The binder covers a largely hydrophobic stretch of an archaeal DUF5678 domain-containing protein, where exposed strands are flanked by helices and by both ends of the target chain.

Target sequence: MSLNVESDYYMKMDMTPYMGEWIAIRGKEVIAHAKSFGDVHTMVSKVTDPSSVLFVPVSDADSLIL

Starting minibinder, 80 residues: MSIFEKFEKIFEKHAEKFKKIFKSEKFKKALKEDMGKELEELGIKIAKAEGKEELIKLLKSQPAYAFGFFNIYLKVKKNS

This is the structural model for those sequences.
């Protein structure tokens, strides 16, 4: 079960600065964010393997139920 | 329980419904719009999964993208 540290961090973090964006989380840090997934994926790909980070769409309240 | 374990239980409980939605043209279109063609090949693999065990194994192997896929599933379900 990889990325558990990242998912725990996501559950506790303040998403307000990232509303309407995609974020990429590695460890306890947002390492990239952009309005489109393609942009954030490209940014991450320049610095690390994209499969090793957690991509999260930060959308309005009706889009994601946890 | 981690968020990924919650996703796994939801997928197991409703595997046939998830499989039907993942095969739909609505899901394929939403995936392309939200996550681009870079992940279209993974979406095709998810749509072709034979039964809930294969689907869950495939989603667990791609934890980086699980939140995105689940978000798209919820959008398609809500709007259908």
């Amino acid at each position: 079960m990889s990325l558990n540290v990242e998912s725990d961090y996501y559950m506790k973090m303040d998403m307000t600065p990232y509303m309407g964006e995609w974020i990429a989380i590695r460890g306890k840090e947002v390492i990239a964010h952009a309005k489109s997934f393609g942009d954030v994926h490209t940014m991450v790909s320049k610095v690390t393997d994209p499969s090793s980070v957690l991509f999260v769409p930060v959308s309005d309240a009706d889009s994601l139920i946890l | 329980m981690s968020i990924f374990e919650k996703f796994e239980k939801i997928f197991e409980k409703h595997a046939e419904k998830f499989k039907k939605i993942f095969k739909s043209e609505k899901f394929k279109k939403a995936l392309k719009e939200d996550m681009g063609k870079e992940l279209e090949e993974l979406g095709i693999k998810i749509a072709k999964a034979e039964g809930k065990e294969e689907l869950i194994k495939l989603l667990k192997s791609q934890p980086a993208y699980a939140f995105g896929f689940f978000n798209i599933y919820l959008k398609v379900k809500k709007n259908s």

At the outset, the binder's fifth helix lies against the strand running from target L54 to P57. Its first helix reaches target L3, S7 and L66, while its second helix and the following loop cover target W22 and F37. All structures and outcomes here come from computation, not from experiment. Each design is made from, and compared with, the best one so far, called the parent.

## Design 1: position 35

Problem: Binder M35, in the second helix, rests against target W22 and F37. Does M to G at position 35 make a better or a worse predicted binder?

Solution: A worse one, and the parent stays. No reliable binding pose emerges. Glycine probably leaves the two rings uncovered, and it may also loosen the helix.

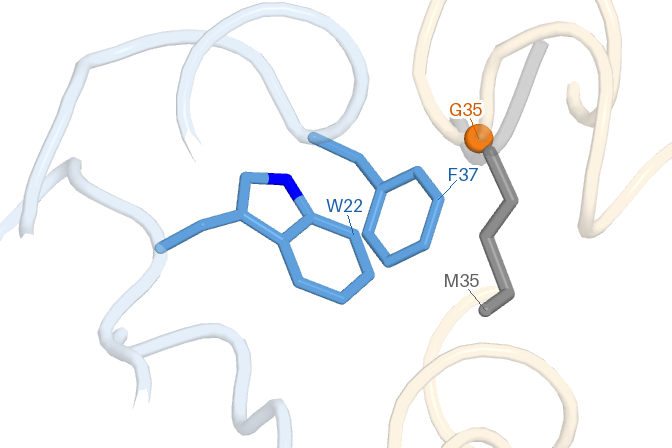
M to G at position 35, with the old side chain in gray, the new residue in orange, and target W22 and F37 in blue. Only one of the repeated predictions is pictured each time, with dashes for its possible hydrogen bonds; the description keeps to bonds found in a majority of the models.

## Design 2: positions 63 and 71

Problem: In the fifth helix, binder P63 touches target L3, and binder N71 touches target P57. With P to K at position 63 and N to Y at position 71, should we expect worse binding?

Solution: No, it is predicted to bind better, and both substitutions carry forward. K63 only grazes target M1, S2, L3 and L54, while Y71 lies against target P57. Aromatic rings stack well on proline, but this design alone cannot assign the credit.

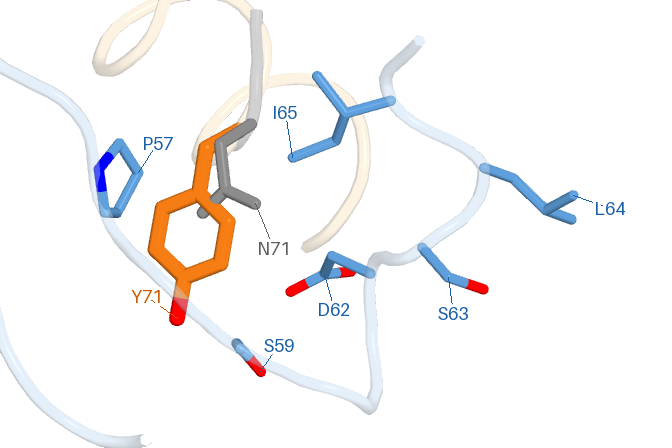
N to Y at position 71, with target P57, S59 and D62 to I65.

## Design 3: positions 64 and 71

Problem: Binder A64 touches target S51 and makes a backbone-to-backbone hydrogen bond with target F55; binder Y71 covers target P57. A to K at position 64 with Y to E at position 71: keep or toss?

Solution: Toss; predicted binding is far worse. The binder cannot be placed with confidence. Losing the ring, crowding a lysine against the strand, or both could be responsible.

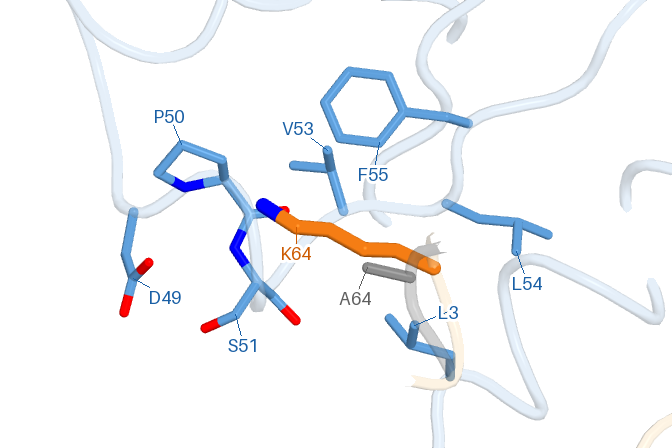
A to K at position 64, overlaid on the parent's pose, near target S51, L54 and F55.

## Design 4: position 71

Problem: Binder Y71 sits on target P57. Would Y to W at position 71 tighten or loosen the modelled grip?

Solution: Neither, likely, so tyrosine stays. Tryptophan contacts target W22 and P57 and hydrogen bonds to target S59. Either ring seems able to cover the proline, and the additional contacts bring no clear gain.

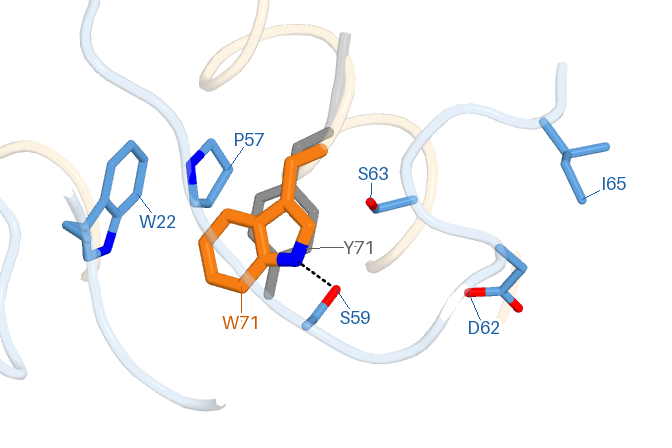
Y to W at position 71, with target W22, P57 and S59.

## Design 5: position 64

Problem: Binder A64 meets target S51 and the backbone of target F55. Does A to Q at position 64 raise predicted binding?

Solution: It doesn't; the prediction is flat, and alanine stays. Glutamine keeps the S51 contact and the backbone hydrogen bond, and also leans on F55. Because that bond uses no side-chain atoms, the position may have some latitude.

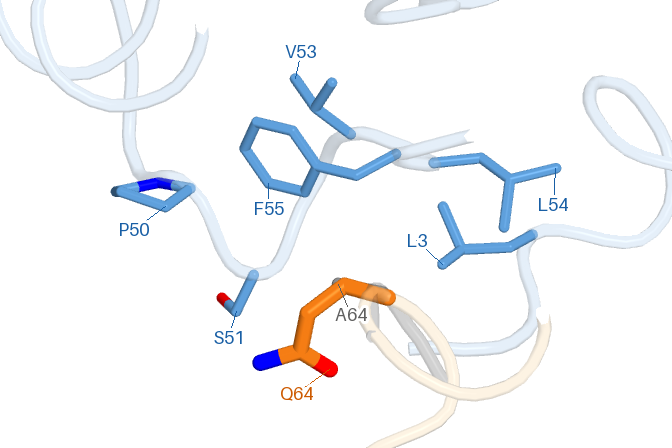
A to Q at position 64, with target P50, S51 and F55.

## Design 6: positions 65 and 67

Problem: In the fifth helix, binder Y65 lies against target F37 and F55, and binder F67 against target Y10, L54 and V56. Do Y to K at position 65 and F to Y at position 67 weaken predicted binding?

Solution: Yes, severely, and neither is kept. No dependable pose is found. Both substitutions bring polar groups to greasy surfaces, so either could be at fault.

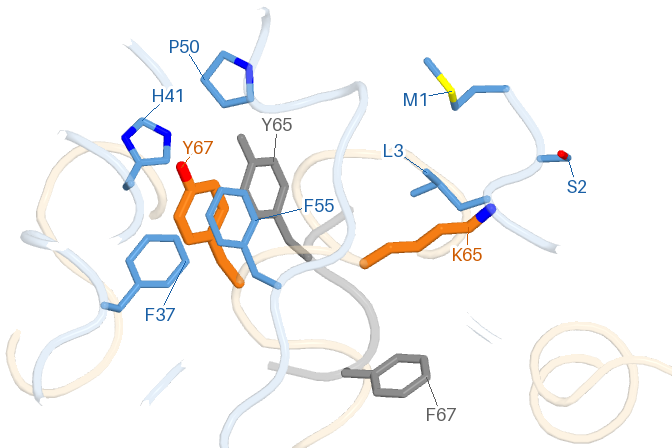
Y to K at position 65 and F to Y at position 67, overlaid on the parent's pose, with target L3, F37, H41 and F55.

## Design 7: position 67

Problem: Binder F67 occupies the patch formed by target Y10, L54 and V56. Is the binder expected to be better or worse with F to L at position 67?

Solution: Better, and this becomes the parent. Leucine touches the same residues, and the backbone of binder I3 gains a hydrogen bond to target S7. A smaller side chain that is still hydrophobic may let the binder settle more snugly.

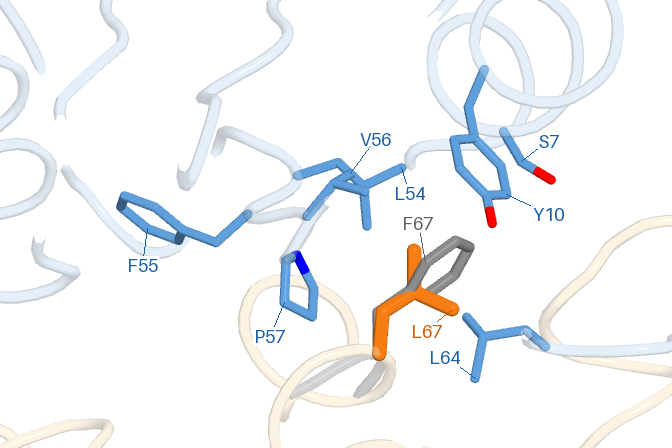
F to L at position 67, with target Y10, L54 and V56.

## Design 8: position 38

Problem: Binder E38, in a loop, rests on target H41. Should E to I at position 38 bind worse than the parent in the model?

Solution: Yes, far worse, so glutamate stays. The pose becomes uncertain. Histidine is polar and can carry a positive charge, so it plausibly prefers an acidic neighbor to a hydrocarbon.

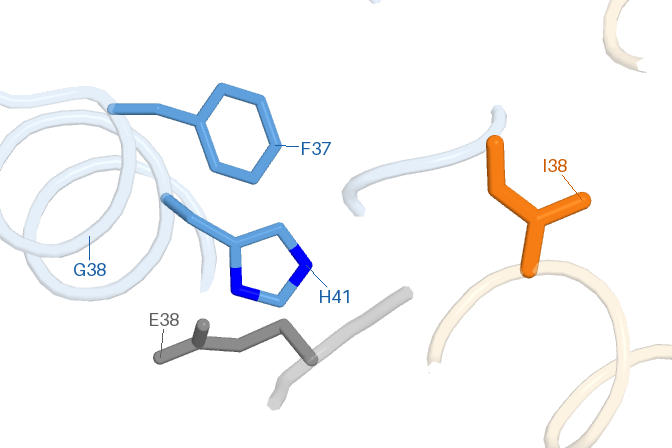
E to I at position 38, overlaid on the parent's pose, with target F37, G38 and H41.

## Design 9: position 71

Problem: In the current parent, binder Y71 touches both W22 and P57 of the target. Y to K at position 71: keep or toss?

Solution: Toss; computed binding worsens. Lysine still reaches P57 and hydrogen bonds to target S59, but the W22 contact goes, as does the bond between binder I3 and target S7. A thin, flexible chain seems a poor stand-in for a flat ring.

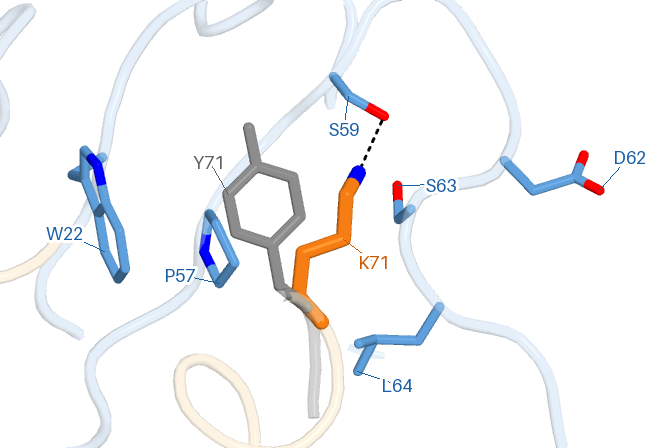
Y to K at position 71, with target W22, P57 and S59.

## Design 10: position 75

Problem: Binder K75, in the fifth helix, has no lasting contact with the target. Would K to Y at position 75 tighten or loosen the predicted grip?

Solution: Loosen it greatly, so lysine stays. The variant has no trustworthy pose, and the parent's contacts do not explain why.

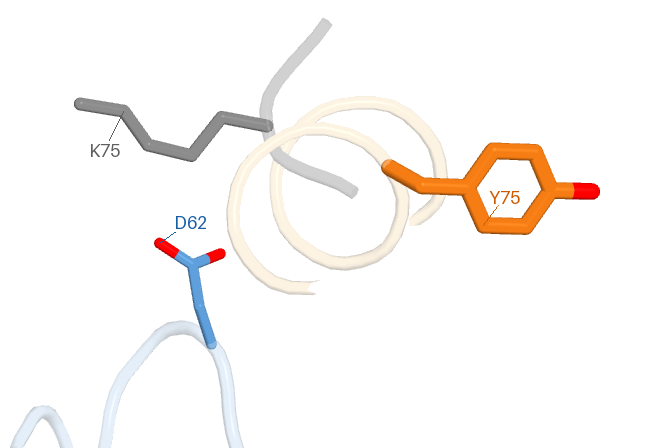
K to Y at position 75, overlaid on the parent's pose, with target D62.

## Design 11: position 71

Problem: Binder Y71 spans target W22 and P57. Does Y to N at position 71, restoring the starting residue, raise predicted binding?

Solution: It doesn't; it lowers it sharply, and tyrosine stays. No clear pose remains. Asparagine is probably too small and polar to cover this surface. The reversal suggests that Y71 contributes to the gain in design 2, though K63's share remains unknown.

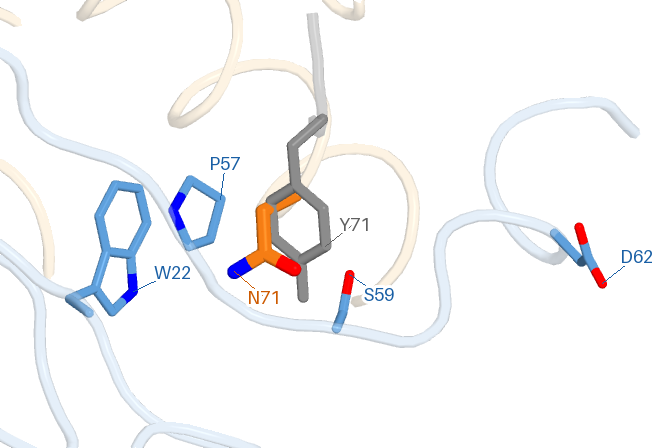
Y to N at position 71, with target W22, P57, S59 and D62.

## Design 12: position 75

Problem: Binder K75 has no regular partner on the target. Does K to E at position 75 weaken modelled binding?

Solution: Yes, by a lot, and the parent stands. The binder's placement is again unreliable. Both replacements here remove a positive charge, which might matter near acidic target D62, but no direct contact supports that guess.

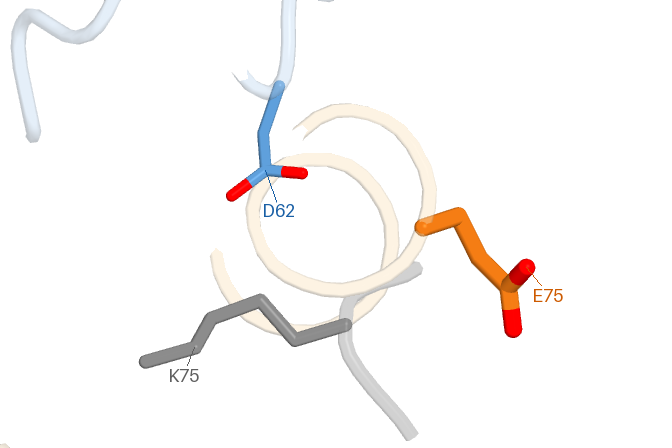
K to E at position 75, overlaid on the parent's pose, with target D62.

## Design 13: position 4

Problem: Binder F4, in the first helix, nestles among target L3, S7 and L54. Does F to Y at position 4 give a better or a worse predicted binder?

Solution: A far worse one, so phenylalanine stays. No convincing complex forms in the model. Tyrosine adds only a hydroxyl, which may find neither room nor a hydrogen-bond partner among the leucines.

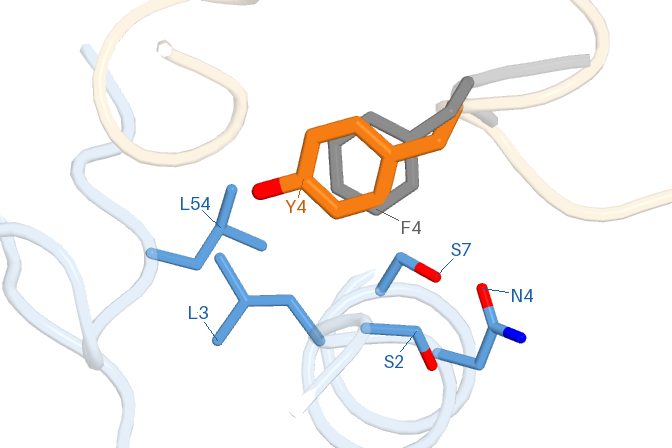
F to Y at position 4, with target L3, S7 and L54.

## Design 14: positions 10 and 68

Problem: Binder I10, in the first helix, touches target L66, and binder G68, in the fifth, just brushes target W22, F55 and P57. Should we expect worse binding from I to D at position 10 with G to M at position 68?

Solution: Yes, the prediction is far worse, and both are dropped. The pose is unresolved. Aspartate puts a charge beside a leucine, and methionine may not fit where glycine does; their effects cannot be separated.

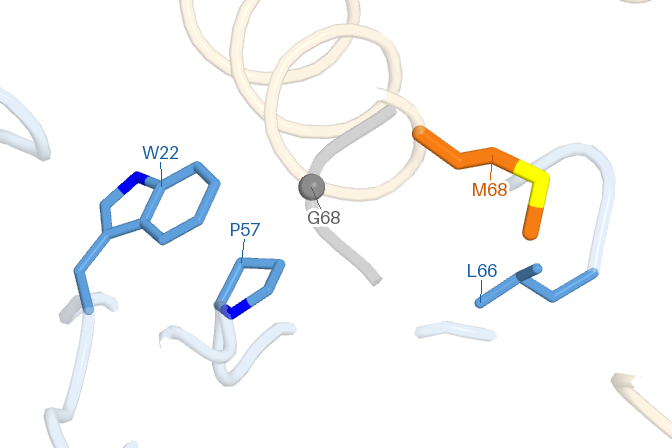
G to M at position 68, with target W22, P57 and L66.

## Design 15: position 78

Problem: Binder K78, late in the fifth helix, forms a salt bridge with target D62. K to Q at position 78: keep or toss?

Solution: Either; predicted binding is about the same, so the parent stays. Glutamine makes no persistent target contact. The salt bridge apparently adds little, as is common for charge pairs exposed to water.

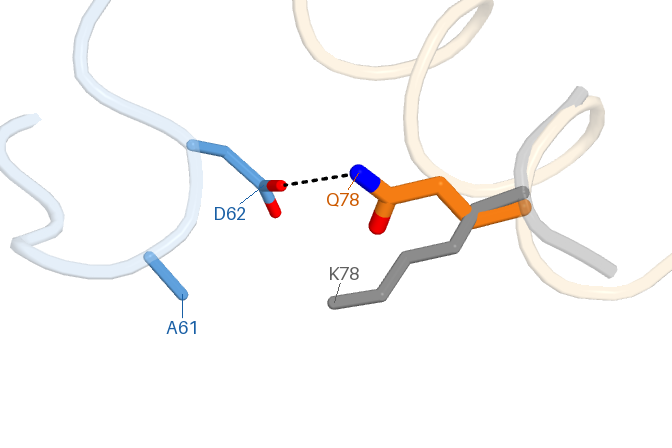
K to Q at position 78, with target A61 and D62.

## Design 16: position 38

Problem: Binder E38 lies beside target H41. Would E to L at position 38 tighten or loosen the computed grip?

Solution: Loosen it drastically, and glutamate stays. Like isoleucine, leucine yields no reliable pose. Two differently shaped hydrophobic residues faring alike suggests that glutamate's charge or polarity is what matters.

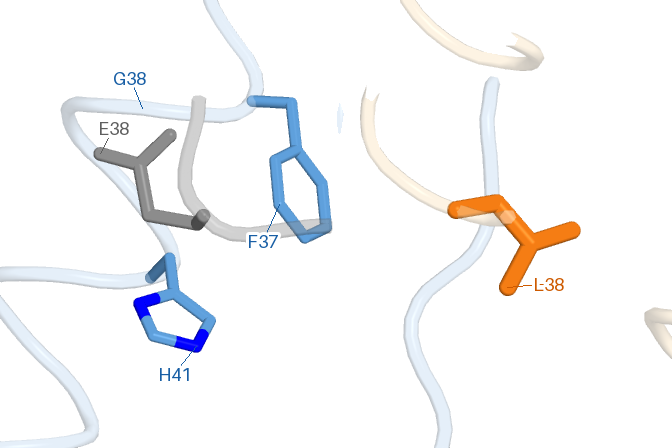
E to L at position 38, overlaid on the parent's pose, with target F37, G38 and H41.

## Design 17: position 6

Problem: Binder K6, in the first helix, lies along target L66 and hydrogen bonds to its backbone. Does K to R at position 6 raise predicted binding?

Solution: It doesn't; the result is level, and lysine stays. Arginine gives up L66 and only skims target M11, so the lysine's contacts are probably dispensable.

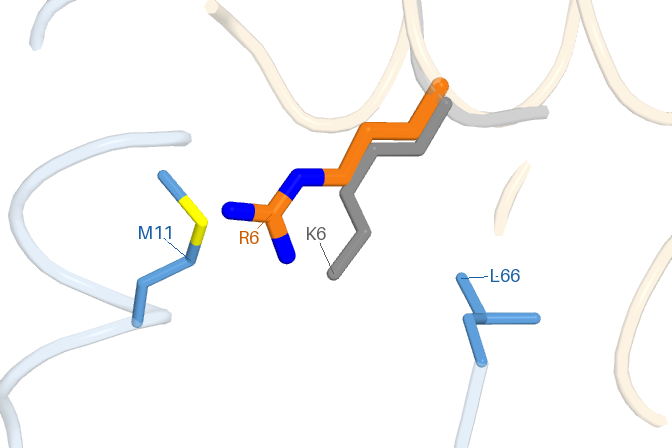
K to R at position 6, with target M11 and L66.

## Design 18: position 7

Problem: Binder F7, in the first helix, presses on target L66. Does F to L at position 7 weaken predicted binding?

Solution: No, it strengthens it, and the substitution is kept. Leucine retains the L66 contact, and binder I3 now also touches target L54. Trimming the side chain may let the first helix sit closer.

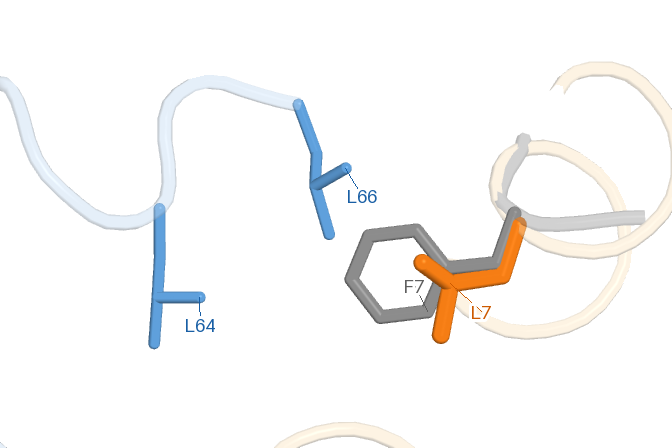
F to L at position 7, with target L64 and L66.

## What the target wants

Design 18 is the best overall, with a confidently modelled interface and far better predicted binding than the start. It carries F to L at position 7, P to K at position 63, F to L at position 67 and N to Y at position 71.

Final sequence: MSIFEKLEKIFEKHAEKFKKIFKSEKFKKALKEDMGKELEELGIKIAKAEGKEELIKLLKSQKAYALGFFYIYLKVKKNS

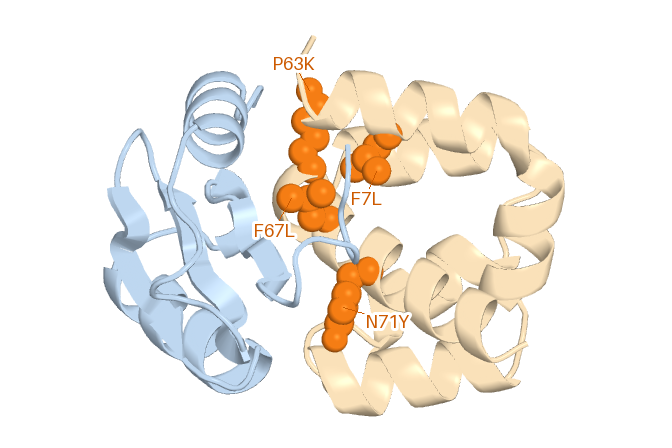
The final complex, with the target in pale blue, the binder in pale orange, and side chains that differ from the start as orange spheres.

The predictions favor a hydrophobic center with carefully sized side chains. Leucine does better than phenylalanine at binder position 67, against target Y10, L54 and V56, and at position 7, against target L66. Position 4 prefers phenylalanine to tyrosine beside target L3 and L54. Position 71 wants an aromatic ring over target W22 and P57, with tyrosine and tryptophan comparable, and position 35 favors methionine over glycine against target W22 and F37.

Binder I3, L39, Y65 and F70 add further packing, though none is tested alone. Binder position 64 supplies a backbone hydrogen bond to target F55 as either alanine or glutamine. Among the charged positions, the predictions favor keeping binder E38 beside target H41 and, for unclear reasons, binder K75, while positions 6 and 78 tolerate the replacements tried.

The changes they argue against are stripping the side chain from position 35, adding a hydroxyl at 4, making 38 hydrophobic, trading the ring at 71 for lysine or asparagine, and putting tyrosine or glutamate at 75.